Reading a nanobody's grip on a TIGR00725 family protein, edit by edit

The target is a TIGR00725 family protein from Bacillota, and the stretch used here may be just one domain of it.

Target sequence: MKIMIAGAWDETNENLLSSAFQIAKVAAEKKHIIITGGGTGIPNSATHGALAVNGISIAYSNEGHCEGGHEPATFRVATEMGWDGRSVLAVKSSDLLIVIGGCNGTLNEITLAYLNNIPIWVLEDSSEMICRLKNFLYEGKYIDKRKNVEIEFFNSAQSMIEKLNSKNILQN

The binder is a nanobody, a single antibody domain that reaches its target mainly through three loops, CDR1, CDR2 and CDR3. Its residues are numbered straight along the chain.

Starting design: QVQLVESGGGLVQAGGSLRLSCAASGFTVKKKQLYWYRQAPGKEREWVAAILNSGGETEYADSVKGRFTISRDNAKNTVYLQMNSLKPEDTAVYYCYVDDGKDYWGQGTQVTVSA

The two are predicted to dock like this:
């Protein structure tokens, strides 16, 4: 699968950053491809998690071909589409969205995945936005009554890792 | 201002050891993900070792696992790379890297391993 790991570029919480690293590392060990928006914070930690096991990572950068400094990902897609346009490409290229914290940019990516019936896994209580989203949901798991896709909350990085190691990642 | 300064590089024969240091200023190493990278002539920079958190979790590239050890001294605000059983393939410029809301790189220290 292609798994996008999303979260804040300016994340400073060491436990969330370590969670991003370890979740991406396990996914890459399982031969999944790691997708991010590139840059710093949660995306950077996830990319390094994939690289720790010689995994494949793809960064969808909002910058141009010759810009954007050293991007550690295996492949860099220089979109020049801005933050929001880049997120459309990254999400729609993915088979699963994993969310670790984040603010409105991450909420945009959650709603893009929902609109495209891409499964969504969320690290529970990982940011103020995530706590508020949890209380917003129809039946505790849908953004609206259309029930496009279930938003699945995980109470720990370890529980998410356990599911990544299971036979039926995309089933109940 | 965030600053990273590497030192301890040099010429060493295969099988030898070196210890690299990365002195940090403008942030505290204790709570940051800190990385050693290297760049051999004509190649891209590659990650070699990381220290992930205040609990001291470490990770290594397969090519250096068992030979290299990353550590830190919080009192000196310094990160180390102990390199043992060095091989000619380890010849590179070694860089210290941190993500502190922005990418910060040191200027690098040369390690040359002769046969």
């Amino acid at each position: 699968m292609k798994i996008m790991i999303a979260g804040a570029w300016d994340e400073t919480n060491e436990n969330l950053l370590s969670s991003a690293f370890q979740i991406a590392k396990v996914a890459a060990e399982k031969k999944h491809i790691i997708i991010t928006g590139g840059g710093t914070g949660i995306p950077n930690s996830a990319t390094h998690g994939a690289l720790a096991v010689n995994g494949i990572s793809i960064a969808y950068s909002n910058e141009g071909h010759c810009e954007g400094g050293h991007e550690p990902a295996t492949f860099r897609v220089a979109t020049e589409m801005g933050w929001d346009g880049r997120s459309v490409l990254a999400v729609k290229s993915s088979d699963l969205l994993i969310v670790i914290g984040g603010c409105n940019g991450t909420l945009n990516e959650i709603t893009l995945a929902y609109l495209n019936n891409i499964p969504i896994w969320v690290l529970e209580d990982s940011s103020e936005m995530i706590c508020r989203l949890k209380n917003f949901l129809y039946e505790g798991k849908y953004i609206d009554k259309r029930k496009n896709v279930e938003i699945e909350f995980f109470n720990s990085a370890q529980s998410m890792i356990e599911k990544l190691n299971s036979k039926n990642i995309l089933q109940n | 201002q965030v600053q990273l300064v590497e030192s301890g590089g040099g010429l060493v024969q295969a099988g030898g050891s070196l210890r690299l240091s990365c002195a940090a200023s403008g942030f505290t190493v204790k709570k940051k993900q800190l990385y050693w990278y290297r760049q051999a002539p004509g190649k891209e920079r590659e990650w070699v070792a990381a220290i992930l958190n205040s609990g001291g979790e470490t990770e290594y590239a397969d090519s250096v696992k068992g030979r290299f050890t990353i550590s830190r001294d919080n009192a000196k605000n310094t990160v180390y790379l102990q390199m043992n059983s060095l091989k000619p393939e380890d010849t590179a410029v070694y860089y210290c890297y941190v993500d502190d809301g922005k990418d910060y790189w040191g200027q690098g220290t040369q390690v040359t391993v002769s046969a």

The site is largely helical. Target residues E14, L17, S18, F21 and K25 offer a mix of acid, grease, polar groups and a positive charge, while N44, S45, H48, L51 and A52 form a second helical patch. Loop residues T40, G41 and H70 lie alongside. In the starting model, CDR1 and CDR2 cover much of the first patch, CDR3 reaches N44 and the T40 loop, and the framework residue W47 rests against L51 and A52.

All the structures below are computed models, so every effect on binding is a prediction and not a measurement. Each design is compared with the running best, the strongest design so far.

1. Does Q33L, in CDR1 of the binder, compromise recognition of the target? No, recognition is predicted to improve, and L33 joins the running best. Q33 sits against the target's L17, with hydrogen bonds to the backbone of L17 and to S45. L33 gives up both hydrogen bonds and keeps the contact with L17. A likely reason is that a greasy side chain suits greasy L17 better than a polar one does.

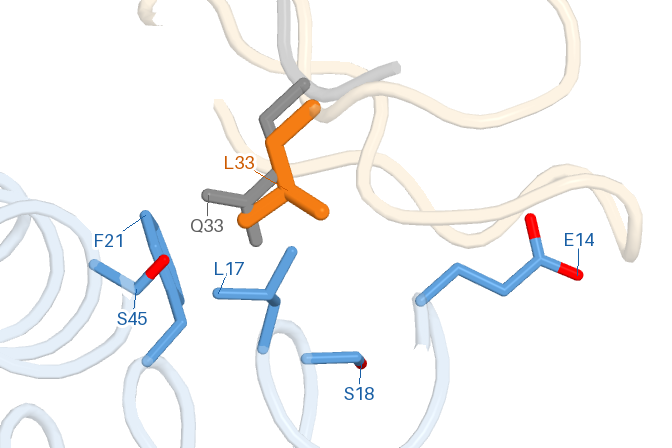
Q33L in close-up, with the old side chain in gray, the new one in orange and target residues E14, L17, S18, F21 and S45 in blue. Throughout, dashed lines are the polar contacts of just the one model drawn; the text follows the consensus of the predictions, so the two can differ.

2. Would D99R, in CDR3, be a step backward for this binder? Yes, predicted binding worsens by a large margin, and D99 stays. In the running best, D99 lies against the target's T40 and N44, hydrogen-bonds to N44 and also bonds to the backbone of G41. The model cannot place R99 with any confidence, so no replacement contacts can be named. The edit swaps a compact acid for a long, positively charged side chain, which probably cannot fill the same role beside T40 and N44.

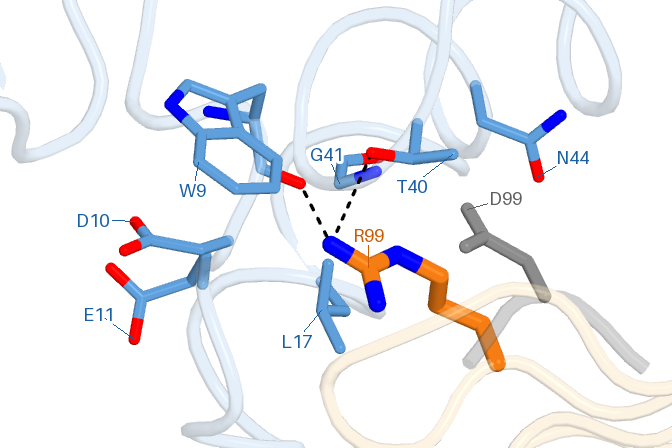
D99R in close-up, near target residues W9, D10, E11, L17, T40, G41 and N44.

3. Is G101K, also in CDR3, harmful or helpful to the complex with the target? Helpful, according to the prediction, and K101 is carried forward. G101 has no side chain to offer and makes only a glancing contact with the target's T40. K101 reaches the target's D10 instead. Opposite charges probably favor that pairing, though the model shows a close contact and not a defined salt bridge. The gain comes even though E57, in CDR2, loses its hydrogen bond to the target's S18.

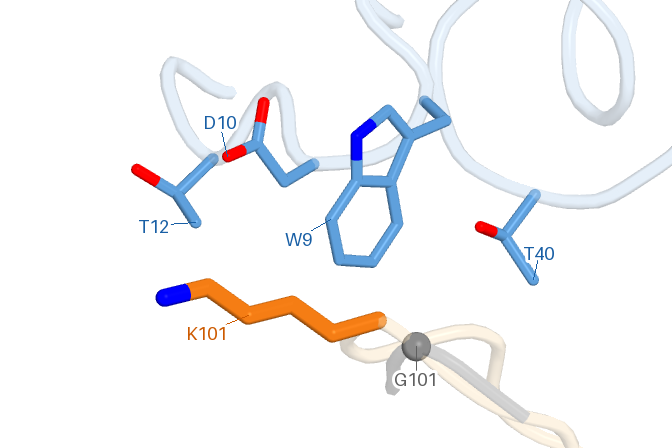
G101K in close-up, with target residues W9, D10, T12 and T40.

4. Does the pair K32Q and E57Y, one edit in CDR1 and one in CDR2, compromise recognition of the target? Yes, recognition is predicted to be badly compromised, and neither edit is kept. K32 only grazes the target's T12, and Q32 only grazes E14. The clearer change is at position 57, where E57 hydrogen-bonds to the target's Q22 and Y57 leans on F21 instead. Losing a polar partner for Q22 may contribute, but the edits were made together, so this design cannot say how much each one costs.

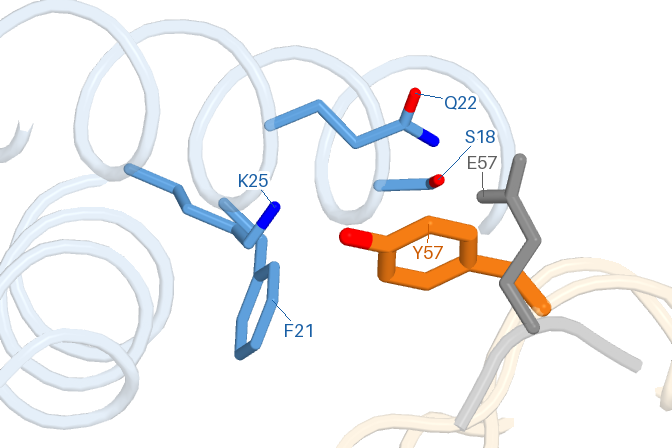
The E57Y half of the K32Q and E57Y design, with target residues S18, F21, Q22 and K25.

5. Would L33F, at the CDR1 position already changed once, be a step backward for this binder? Yes, binding is predicted to worsen, and L33 stays. L33 touches the target's L17 and F21. F33 keeps L17 but trades F21 for S18. Both side chains are greasy, so greasiness alone is not enough here; the larger aromatic ring probably fits this spot less well.

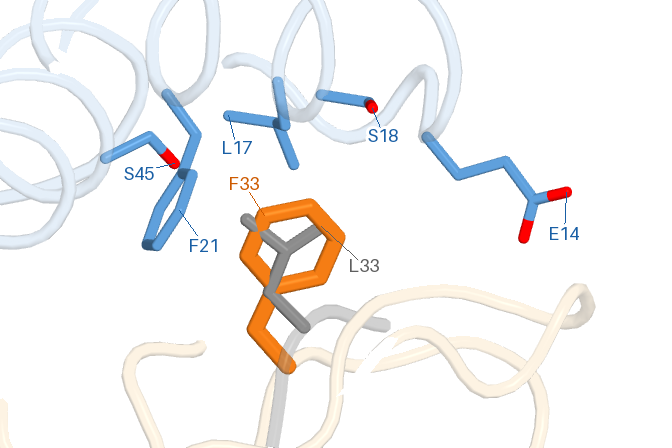
L33F in close-up, with target residues E14, L17, S18, F21 and S45.

6. Is the CDR1 pair L33V and Y35A harmful or helpful to the complex with the target? Harmful, and by a large predicted margin, so L33 and Y35 both remain. L33 touches the target's L17 and F21, while Y35 lies against H48. The model places neither V33 nor A35 confidently. Both edits remove bulk, which probably leaves less to hold on to the target, but the design does not show which loss matters more.

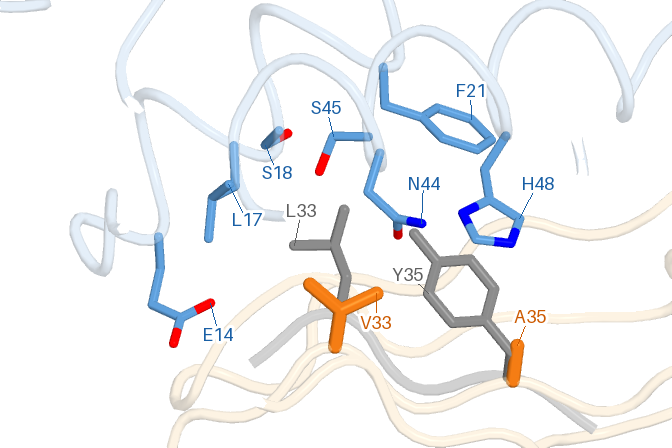
L33V and Y35A in close-up, with target residues E14, L17, S18, F21, N44, S45 and H48.

7. Does Y97R, in CDR3, compromise recognition of the target? Yes, the prediction is a severe loss, and Y97 stays. Y97 hydrogen-bonds to the target's N44. R97 has no trustworthy position in the model, so that bond has no visible successor. Arginine can also form hydrogen bonds, so polarity alone does not account for the result; the change from an aromatic ring to a flexible, charged chain is a more plausible cause.

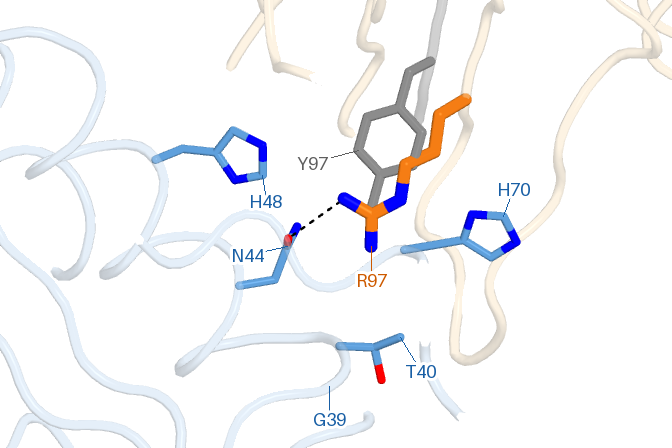
Y97R in close-up, with target residues G39, T40, N44, H48 and H70.

8. Would E57L, in CDR2, be a step backward for this binder? Yes, predicted binding worsens, and E57 is retained. E57 hydrogen-bonds to the target's Q22; L57 still touches Q22 but cannot make that bond with its side chain. That loss is a reasonable explanation. Elsewhere, L33 gains a contact with the target's E14, while the framework residue W105 loses its contact with H70.

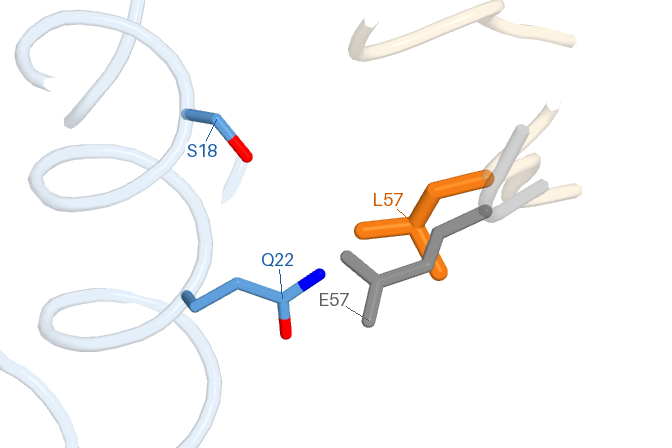
E57L in close-up, with target residues S18 and Q22.

9. Is K32R, in CDR1, harmful or helpful to the complex with the target? Neither; it is predicted to be roughly neutral, and K32 stays in the running best. K32 just grazes the target's T12, and R32 settles more firmly against it. Both side chains are long and positively charged, which probably explains why so little changes. The fuller contact with T12 brings no predicted benefit.

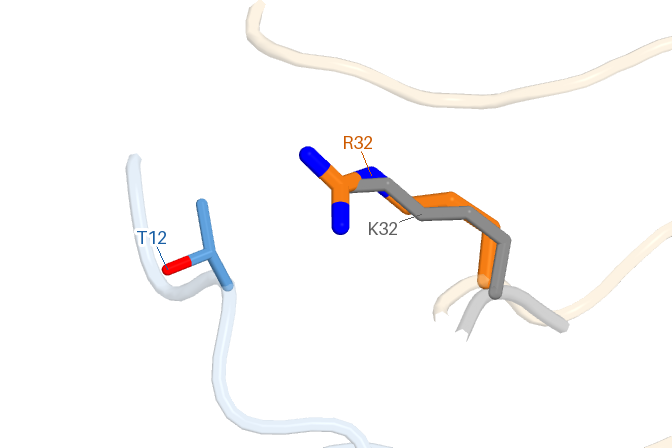
K32R in close-up, with target residue T12.

10. Does S54K, in CDR2, compromise recognition of the target? No, recognition is predicted to be essentially unaffected, and S54 stays for now. In the running best, S54 holds no lasting contact with the target. K54 manages only a light brush against N15 and S18. With so little contact on either side of the edit, a small effect is unsurprising.

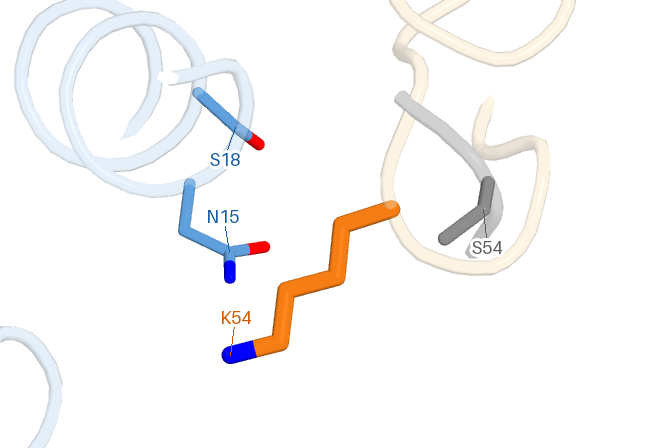
S54K in close-up, with target residues N15 and S18.

11. Would Y35H, in CDR1, be a step backward for this binder? Yes, binding is predicted to worsen, and Y35 stays. Both Y35 and H35 rest against the target's H48. The model even shows additions elsewhere: a hydrogen bond from the backbone of L52 to S18, one from E59 to Q22, and contact between K101 and W9. They do not rescue the design. Histidine's smaller ring may cover H48 less well, though the contact list alone does not show it.

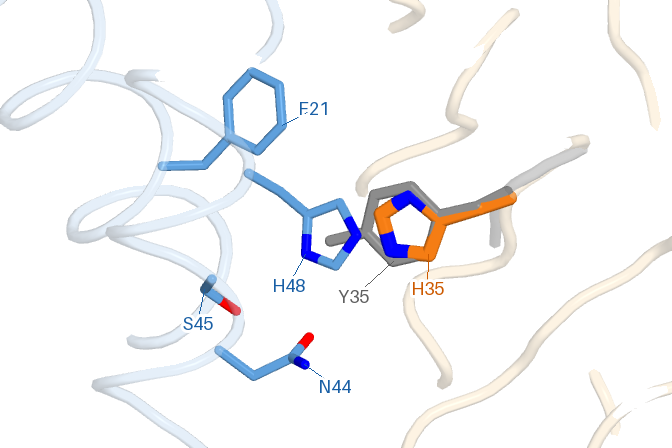
Y35H in close-up, with target residues F21, N44, S45 and H48.

12. Is the CDR2 pair S54K and G56D harmful or helpful to the complex with the target? Helpful, by prediction, and both edits join the running best. None of the side chains involved, old or new, keeps a lasting contact with the target, so the contacts do not explain the gain. S54K alone was about neutral on this same background, which suggests that G56D matters, either by itself or in combination with K54. G56D alone was not tried.

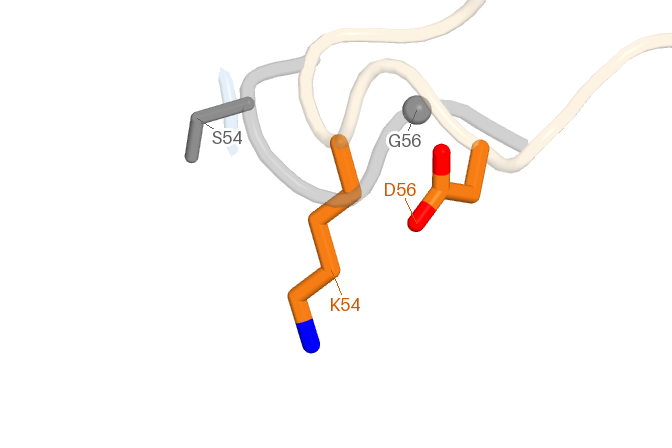
S54K and G56D in close-up, with no target residue near enough to be drawn.

13. Does L52M, in CDR2, compromise recognition of the target? Yes, recognition is predicted to suffer, and L52 stays. L52 touches the target's F21 and Q22, while M52 keeps only F21. Nearby, L33 loses its own contact with F21, and N53 loses a hydrogen bond to S18. Both side chains are greasy, so the difference probably lies in shape, with the longer, more flexible methionine settling less well.

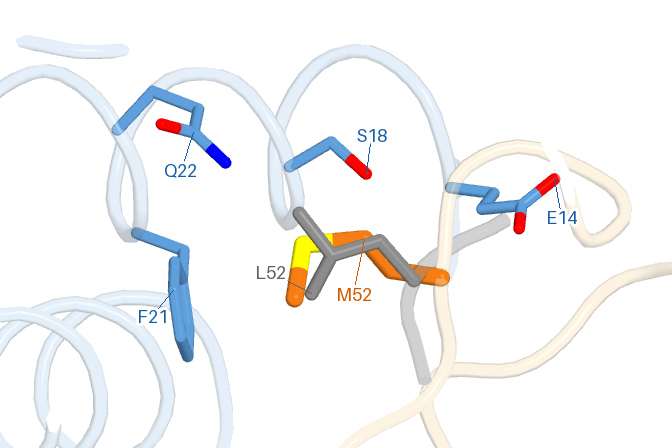
L52M in close-up, with target residues E14, S18, F21 and Q22.

14. Would G55D, in CDR2, be a step backward for this binder? No, it is predicted to be a step forward, and D55 joins K54 and D56 in the running best. Neither G55 nor D55 keeps a lasting contact with the target. Around them, N53 gains contact with S18 while L33 loses F21. That mixed exchange does not clearly account for the improvement.

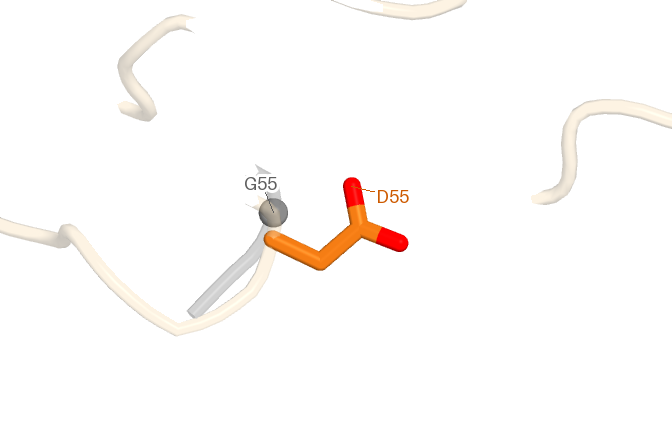
G55D in close-up, with no target residue near enough to be drawn.

15. Is K102S, in CDR3, harmful or helpful to the complex with the target? Neither; the prediction is roughly neutral, and K102 stays. Both K102 and S102 only skim the target's T40. Removing a long, charged side chain costs little here, probably because it was doing little at the interface.

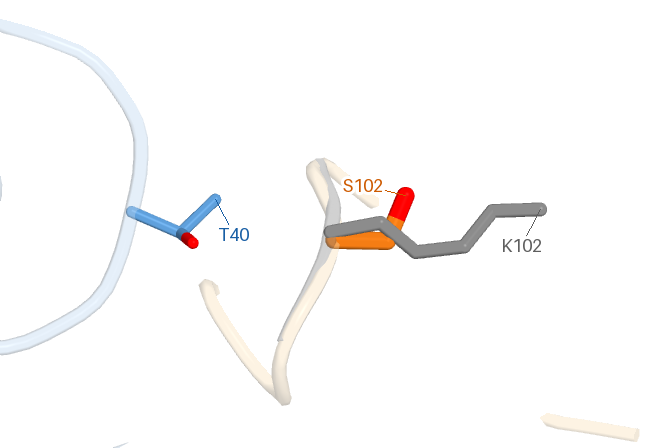
K102S in close-up, with target residue T40.

The overall best is therefore the design that carries Q33L, G101K, S54K, G56D and G55D. It is predicted to bind far better than the starting design, and its interface is modelled with confidence.

Final design: QVQLVESGGGLVQAGGSLRLSCAASGFTVKKKLLYWYRQAPGKEREWVAAILNKDDETEYADSVKGRFTISRDNAKNTVYLQMNSLKPEDTAVYYCYVDDKKDYWGQGTQVTVSA

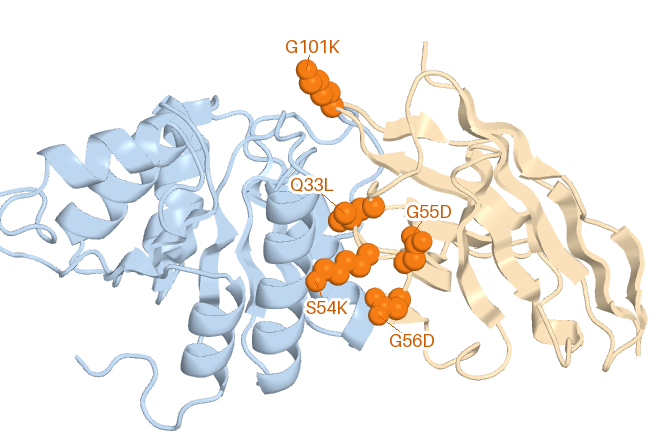
The whole final complex, with the target in pale blue, the binder in pale orange and the side chains that differ from the start as orange spheres.

What does this target want from a binder? The predictions favor a leucine at binder position 33, against the target's L17 and S18. Glutamine and phenylalanine both fare worse there, and valine fails in a pair that leaves its own share unclear. Leucine is also favored over methionine at position 52, beside F21 and Q22. Position 35 favors tyrosine against H48: histidine is worse, and alanine was tried only in that same failed pair.

In CDR3, the predictions favor keeping Y97 for N44, and D99 for T40, N44 and the backbone of G41. Arginine is strongly disfavored at both. A lysine at 101 suits the patch around D10 and T12, while 102 appears tolerant. Position 57 seems to prefer glutamate to leucine, and tyrosine also did badly there, though alongside K32Q. E57 has no listed contact in the final model, so its role is less certain.

Several final contacts went untested but look worth preserving: E59 with its salt bridge to K25, N53 with N15 and S18, Y37 with H48 and H70, and W47 with L51 and A52. The aspartates at 55 and 56 are a reminder that a predicted gain need not come with a visible contact, and the one at 56 was tested only together with K54. On balance, the predictions favor well-fitted leucines and tyrosines on the helices, an acid by the T40 loop and a positive charge near D10, and they warn against bulky or charged replacements where the fit is already close.